# Side-chain changes in a minibinder against a Blepharisma glutaredoxin domain

The starting design is a 65-residue helical minibinder that lays its third helix along a glutaredoxin domain-containing protein from Blepharisma stoltei, with support from its other two helices.

Target: MGCYCSGEDRHSDFHGCVNPFVQVVNDQIKEYDVIIYSKSKDEKSFEAKNLLRKYSIAFEYFELDKLNDDNQVHCVLVELTEKRHPPYIFINGKFWGGIVELQKGLESGEIKALLA

Starting design: QSKEKIKESIIKIMVKLLLELEAKEAKKYAKEQGLLNGLSDEDTKEIFYDAYEIADKMLAKAANQ

The two are predicted to dock like this:
Amino acid sequence: MGCYCSGEDRHSDFHGCVNPFVQVVNDQIKEYDVIIYSKSKDEKSFEAKNLLRKYSIAFEYFELDKLNDDNQVHCVLVELTEKRHPPYIFINGKFWGGIVELQKGLESGEIKALLA
Amino acid sequence: QSKEKIKESIIKIMVKLLLELEAKEAKKYAKEQGLLNGLSDEDTKEIFYDAYEIADKMLAKAANQ
């Protein structure tokens, strides 16, 4: 199964992605200061969570491979971020990136300054 | 035969390494110690994937998540 909106005709492709999780994901991103969409058996997801723990940064996470959603949340994230693979890290309601961007932002002190 | 017990024993060692080391270091150490000798690439991947999940749960518990 690919990451496609189960849409109607060509007009739906521009204006009407009917993925029922778009609003849920947008709400989650705003609810938490730091949120990771991760995968439970994934090296980069493991490292991202552990890096945040090392810096004592509180975060929420959702494991894409454990949602009973027919991969629809993952599809929303791919469309929203243009990133195909977890982890997806959001900080203060904005997409930060994956493990590389997380590591750079923690090492520079920028993420801690944003969350202070 | 207990091929699954061998994999489980290696998973436990990998989990211990992941509690102390970053993933790249843990994998390097396991390879250098011969822990992965005789394993197919697929078996090695399965071991690492299980170890990541288990280690993450343990680290989350230690962090009160």
């Amino acid at each position: 199964m690919g990451c496609y909106c189960s849409g109607e005709d060509r007009h739906s492709d521009f204006h009407g992605c009917v993925n029922p999780f778009v609003q849920v994901v947008n709400d989650q991103i705003k609810e938490y200061d730091v949120i990771i969409y991760s995968k439970s058996k994934d090296e980069k997801s493991f490292e991202a969570k552990n890096l945040l723990r090392k810096y004592s940064i509180a975060f929420e996470y959702f494991e894409l491979d454990k949602l009973n959603d027919d991969n629809q949340v993952h599809c929303v994230l791919v469309e929203l971020t243009e990133k195909r693979h977890p982890p997806y890290i959001f900080i203060n309601g904005k997409f930060w990136g994956g493990i590389v961007e997380l590591q750079k932002g923690l090492e520079s002190g920028e993420i801690k300054a944003l969350l202070a | 035969q207990s091929k699954e017990k061998i994999k489980e024993s290696i998973i436990k060692i990998m989990v211990k390494l992941l509690l102390e080391l970053e993933a790249k270091e843990a994998k390097k150490y396991a390879k250098e110690q011969g822990l992965l000798n005789g394993l197919s690439d697929e078996d090695t991947k399965e071991i690492f994937y299980d170890a990541y999940e288990i280690a993450d749960k343990m680290l989350a518990k230690a962090a009160n998540q």

Binder residues L18, Y52, A55, D56 and L59 gather around the target's F46. Salt bridges join the binder's D50, E53 and D56 to the target's K41, K66, K49 and R53, and the binder's K27 to the target's E43. At the binder's tail, Q65 reaches the target's R53 and F59.

Every structure and outcome here comes from a computed assessment of the interface, not from measurement. Each variant is built on and compared with the leading design at that point, the incumbent. Changes are always in the binder.

## The supporting helices and the middle of helix 3

K16M/K28N/A30L is computed to be favorable and becomes the incumbent. None of these positions, in helices 1 and 2, keeps contact with the target before or after. Two hydrogen bonds appear elsewhere, from binder Y52 to target E43 and from binder Q65 to the backbone of target F59. The effect may be indirect, through how the helices settle, and cannot be assigned to one change.

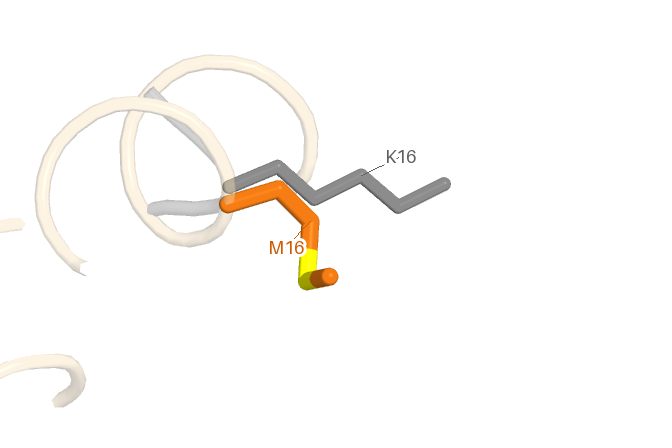
K16M, with no target residue near enough to draw; close-ups show old side chains in gray, new ones in orange and target residues in blue. The close-ups each come from a single predicted structure, whose polar contacts are dashed; the description keeps to bonds found in a majority of the models.

With A55N/D56N, the modelled interaction gets much weaker, and the binder cannot be placed reliably. In the incumbent, both helix 3 residues lie against target F46, and D56 forms salt bridges with target K49 and R53. Removing that charge while putting a polar amide beside the ring plausibly costs both attraction and packing.

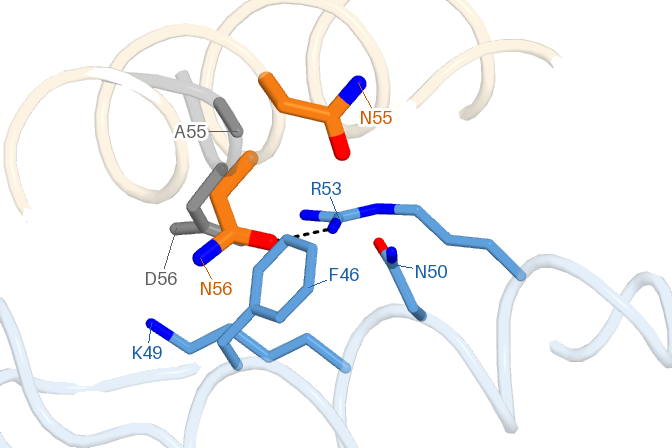
A55N and D56N with target F46, K49, N50 and R53.

K24E/E53D/A55Y is expected to be a far weaker binder, again without a trustworthy placement. Binder K24 has no lasting contact to lose, but E53 bridges target K41 and K66, and a shorter aspartate may not reach both. Tyrosine could also be too large for alanine's space beside target F46.

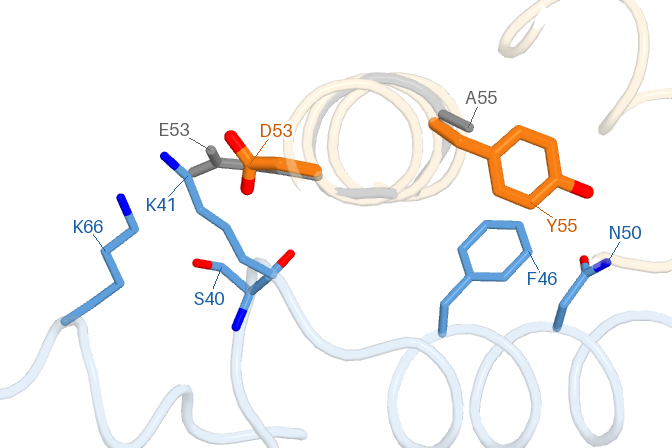
E53D and A55Y, overlaid on the earlier design's pose, with target S40, K41, F46, N50 and K66.

K27Y/A60E is greatly inferior by the score. Tyrosine gives up the helix 2 salt bridge to target E43. Binder A60 only grazes target R53, whereas glutamate rests against target Y61 and hydrogen-bonds to it. Meanwhile binder Y52 loses its hydrogen bond and binder Q65 loses both of its own, so the new contact seems a poor trade.

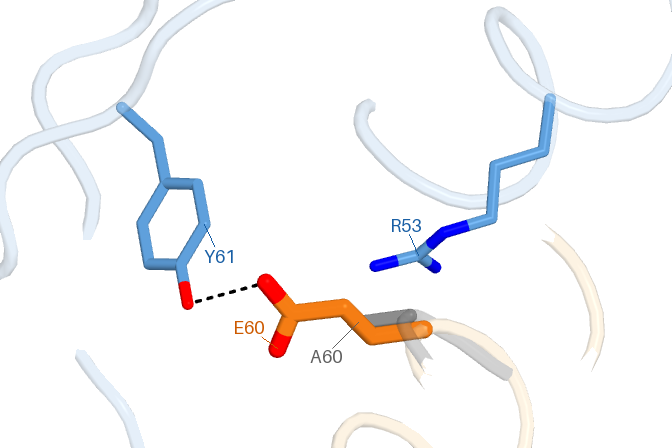
A60E with target R53 and Y61.

## The face toward target K41, E43 and F46

Y49E/Y52L/A55Y is predicted to be very harmful, leaving no dependable bound structure. In the incumbent, binder Y49 leans on target K41, while Y52 covers target E43 and F46 and hydrogen-bonds to E43. Leucine offers neither the flat ring nor the hydroxyl, and A55Y may again crowd the site. Any of the three could be responsible.

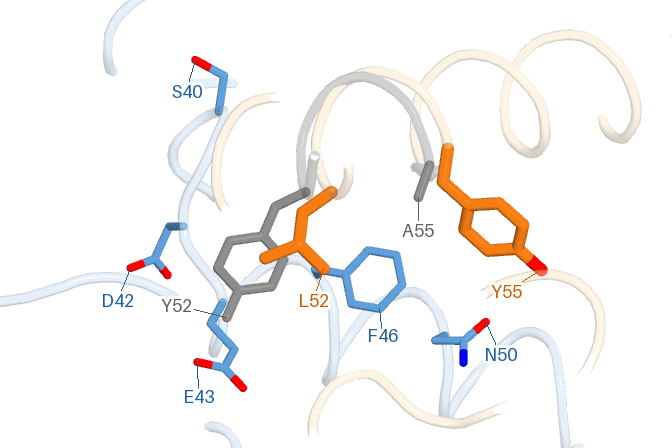
Y52L and A55Y with target S40, D42, E43, F46 and N50.

Y52F/E53Y is predicted to be harmless but no improvement, so the incumbent stays. Phenylalanine loses the hydrogen bond yet still covers target E43 and F46, and also touches K41. Tyrosine at binder position 53 stays against target S40 and K41, without the salt bridges or the backbone hydrogen bond to S40. Those polar links appear dispensable here, perhaps because ring packing compensates.

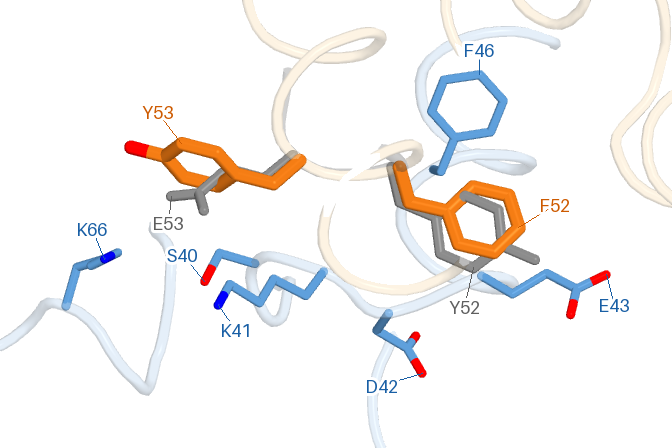
Y52F and E53Y with target S40, K41, D42, E43, F46 and K66.

## The C-terminal tail and the helix 3 contacts

Y49F/Q65A makes the modelled interaction much weaker. Phenylalanine rests on target K41 as tyrosine does, but alanine at the tail loses glutamine's hydrogen bonds to target R53 and the F59 backbone, along with its packing against F59. Binder Y52 also loses its hydrogen bond. The detached tail is the likelier cause, though it is not tested alone.

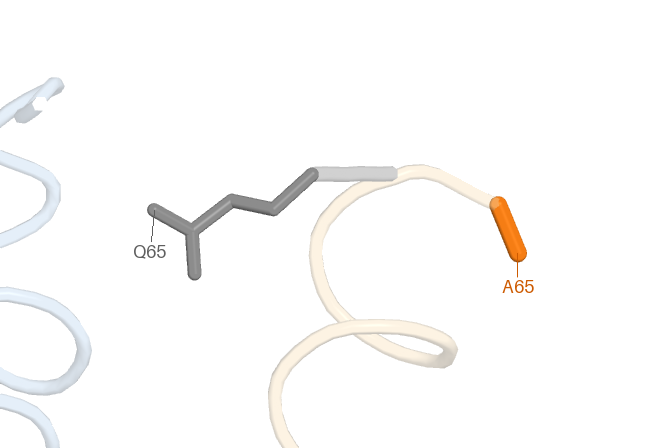
Q65A, with the old binder overlaid on the new pose and no target residue within drawing range.

Y49F/D50E/Q65K is also computed to be strongly unfavorable. Both helix 3 changes preserve their contacts with target K41, including the salt bridge from binder position 50. The lysine, however, finds no stable partner. It cannot accept a hydrogen bond as glutamine can, and its charge probably sits badly near target R53.

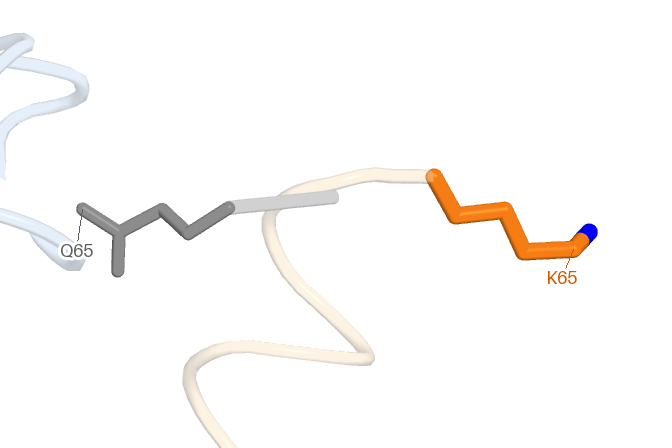
Q65K, with the old binder overlaid on the new pose and no target residue close enough to show.

A23R/Y52Q/L59Q is expected to be a much weaker binder, and its position on the target is uncertain. Binder A23 fits against target E43 and E47, where arginine has a suitable charge but may lack room. The two glutamines replace a ring and a hydrophobic side chain that flank target F46, probably leaving it poorly covered.

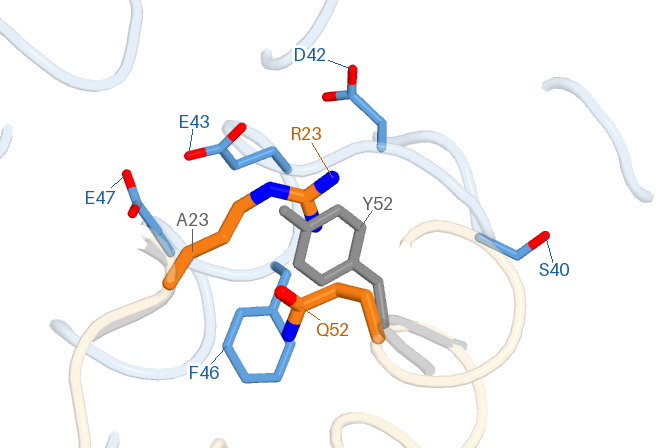
A23R and Y52Q, overlaid on the earlier design's pose, with target S40, D42, E43, F46 and E47.

By the score, L18M/Q65M is far inferior. Methionine in helix 1 keeps leucine's contact with target F46, although binder Y52 trades its contact with that ring for one with target D42. The tail methionine does not hold on to the target. It is similar to glutamine in length, which suggests that the amide is what secures this end.

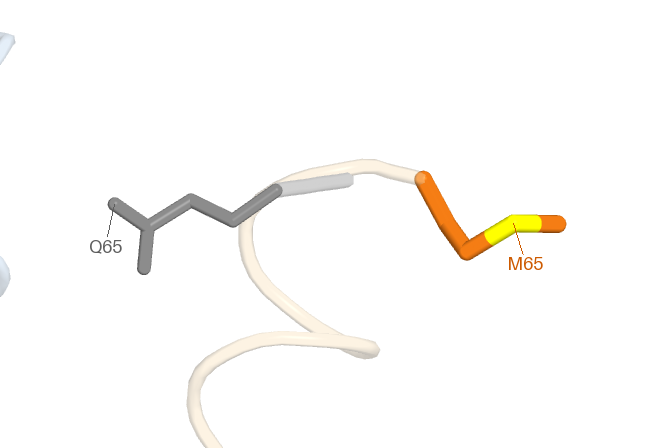
Q65M, with the old binder overlaid on the new pose and no target residue near enough to appear.

K24Q/A60I is predicted to do considerable harm. The glutamine merely brushes target E43, while the isoleucine reaches target Y61. The hydrogen bonds from binder Y52 and Q65 disappear, just as in the variant containing A60E. Since a charged and a hydrophobic replacement share this pattern, extra bulk at binder position 60 may be nudging helix 3 out of place.

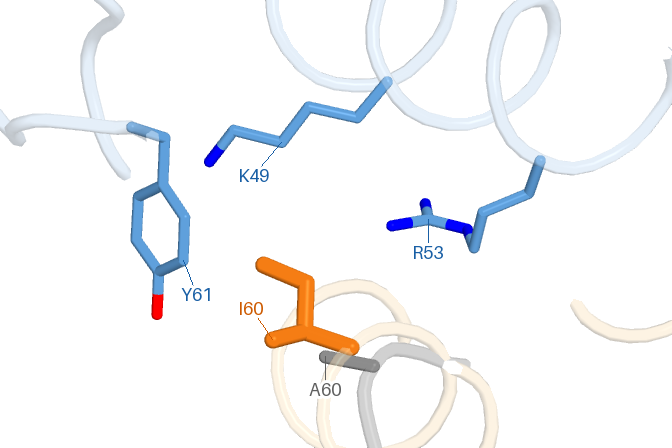
A60I with target K49, R53 and Y61.

## Around target E43, F46 and R53

For K24L/Y52E, the modelled interaction becomes far weaker and no convincing complex emerges. Binder K24 has no regular partner on the target, which points suspicion at Y52E. It removes the ring beside target F46 and would put a negative charge near target D42 and E43.

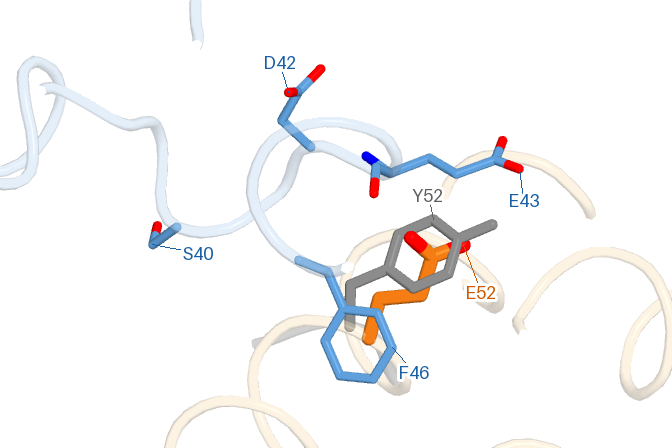
Y52E, overlaid on the earlier design's pose, with target S40, D42, E43 and F46.

Y49L/Y52Q is computed to be highly unfavorable, with no reliable docking. The binder loses the rings that lie against target K41, E43 and F46. Glutamine could in principle hydrogen-bond to target E43, but it lacks tyrosine's broad surface, which seems to be the more valuable feature at binder position 52.

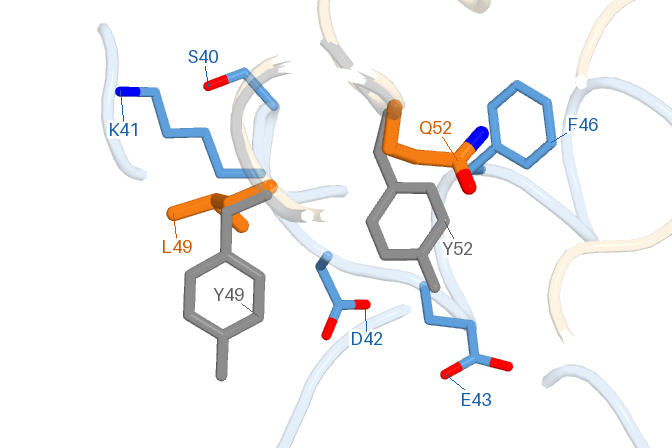
Y49L and Y52Q, overlaid on the earlier design's pose, with target S40, K41, D42, E43 and F46.

Y49W/A63R is expected to be a weaker binder. Tryptophan keeps the contact with target K41. Arginine, near the end of helix 3, still lies against target R53 and adds a hydrogen bond to its backbone. The contacts do not explain the decline, though bringing two positive side chains together may contribute.

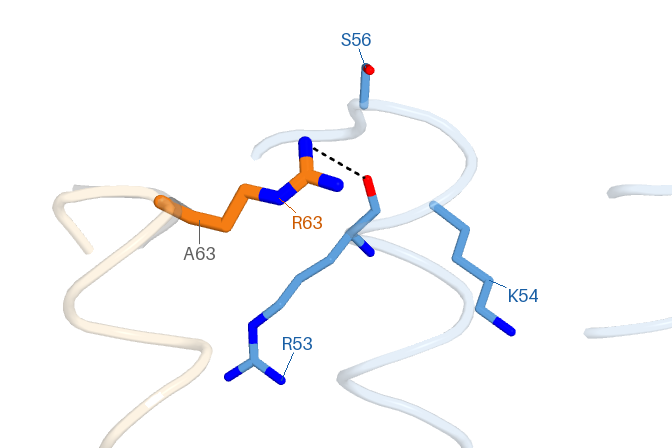
A63R with target R53, K54 and S56.

Y49G/D56E makes the modelled interaction stronger and becomes the incumbent. Glycine only skims target S40 and K41, and binder Y52 now reaches K41. The longer glutamate still touches target F46 and K49 and bridges R53. It loses the K49 salt bridge but also avoids aspartate's close approach to the negative target E63. Binder L59 loses contact with target R53. Room for binder Y52 or reduced repulsion could account for the gain.

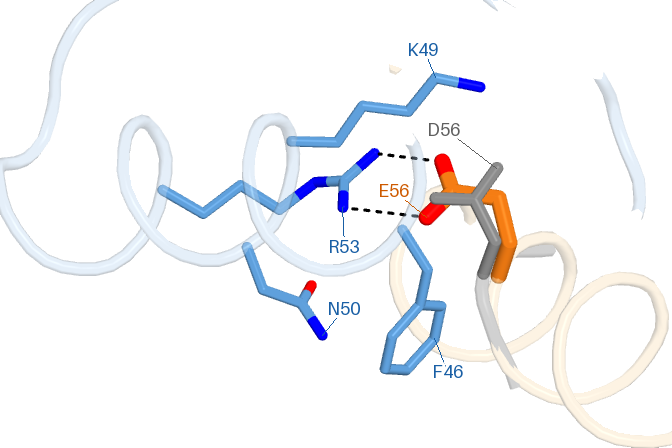
D56E with target F46, K49, N50 and R53.

A23M/Y52K is vastly inferior by the score, and its binding position is unresolved. Lysine might pair with target E43, but it cannot reproduce a ring lying across target K41, E43 and F46. Methionine may also overfill the space that binder A23 occupies against target E43 and E47.

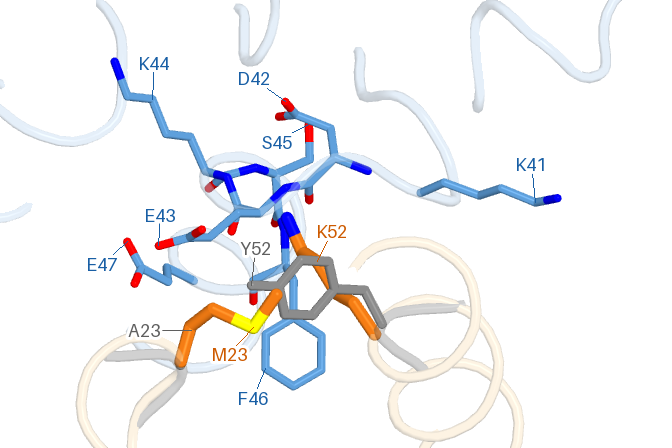
A23M and Y52K, overlaid on the earlier design's pose, with target K41 through E47.

K27E/Y52R is predicted to be severely harmful and yields no credible arrangement. Reversing the charge of binder K27 would turn a salt bridge with target E43 into a repulsion. Arginine could suit that acid, but is probably a poor substitute for tyrosine against target F46.

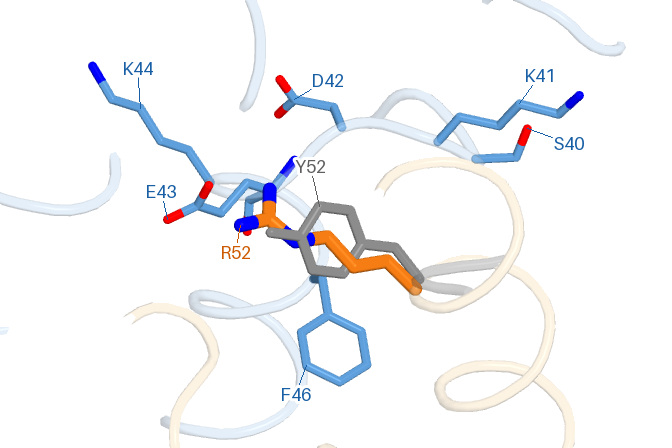
Y52R, overlaid on the earlier design's pose, with target S40, K41, D42, E43, K44 and F46.

E22T/E56D is expected to be a stronger binder and takes over as the incumbent. Binder E22, in the loop before helix 2, has no persistent contact, while threonine lightly touches target E47 and may ease repulsion there. The restored aspartate bridges both target K49 and R53, despite lying near E63 again, and binder L59 regains its contact with target R53. Either change could supply the gain, but the earlier improvement evidently does not need glutamate at binder position 56 to be preserved.

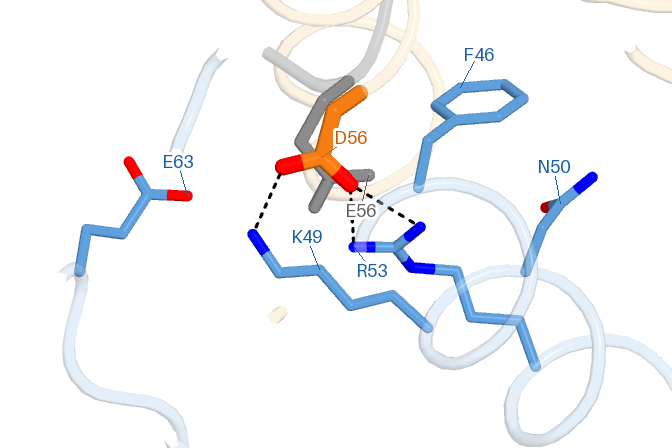
E56D with target F46, K49, N50, R53 and E63.

## The whole interface

That last variant is the best overall. It carries K16M/E22T/K28N/A30L/Y49G, has a confidently modelled interface, and is predicted to be a much stronger binder than the start. All five changes lie at the edge of the interface or away from it.

Final design: QSKEKIKESIIKIMVMLLLELTAKEAKNYLKEQGLLNGLSDEDTKEIFGDAYEIADKMLAKAANQ

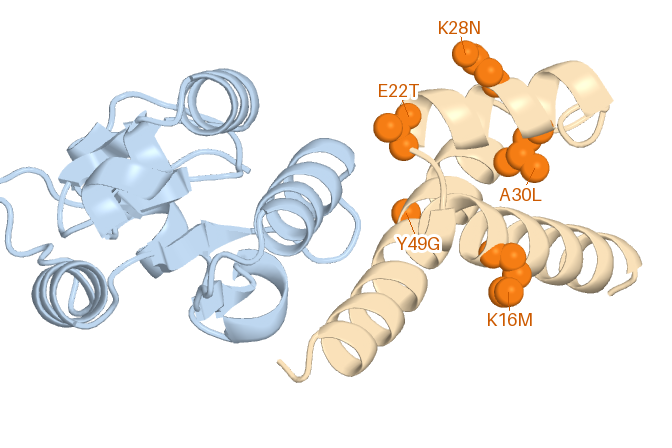
The final complex, with the target in pale blue, the binder in pale orange and side chains that differ from the start as orange spheres.

Because the changes come in groups, the preferences at single positions are inferences. The predictions favor enclosing target F46 with the binder's L18, a small A55, a hydrophobic L59 and an aromatic ring at position 52. Tyrosine serves there, and phenylalanine is tolerated alongside E53Y. Every variant with a non-aromatic residue at 52 loses its reliable placement.

Around that center, they favor an acid at binder position 56 facing target K49 and R53, lysine at 27 facing target E43, and glutamine at 65 hydrogen-bonding to target R53 and the F59 backbone. Binder D50 and E53 complement target K41 and K66, although the charge on E53 appears replaceable. Binder position 49 needs no ring and accepts glycine.

The predictions argue against enlarging the binder's alanines at 23, 55 and 60, placing arginine at 63 beside target R53, or giving up the tail's amide for a side chain that cannot make the same hydrogen bonds.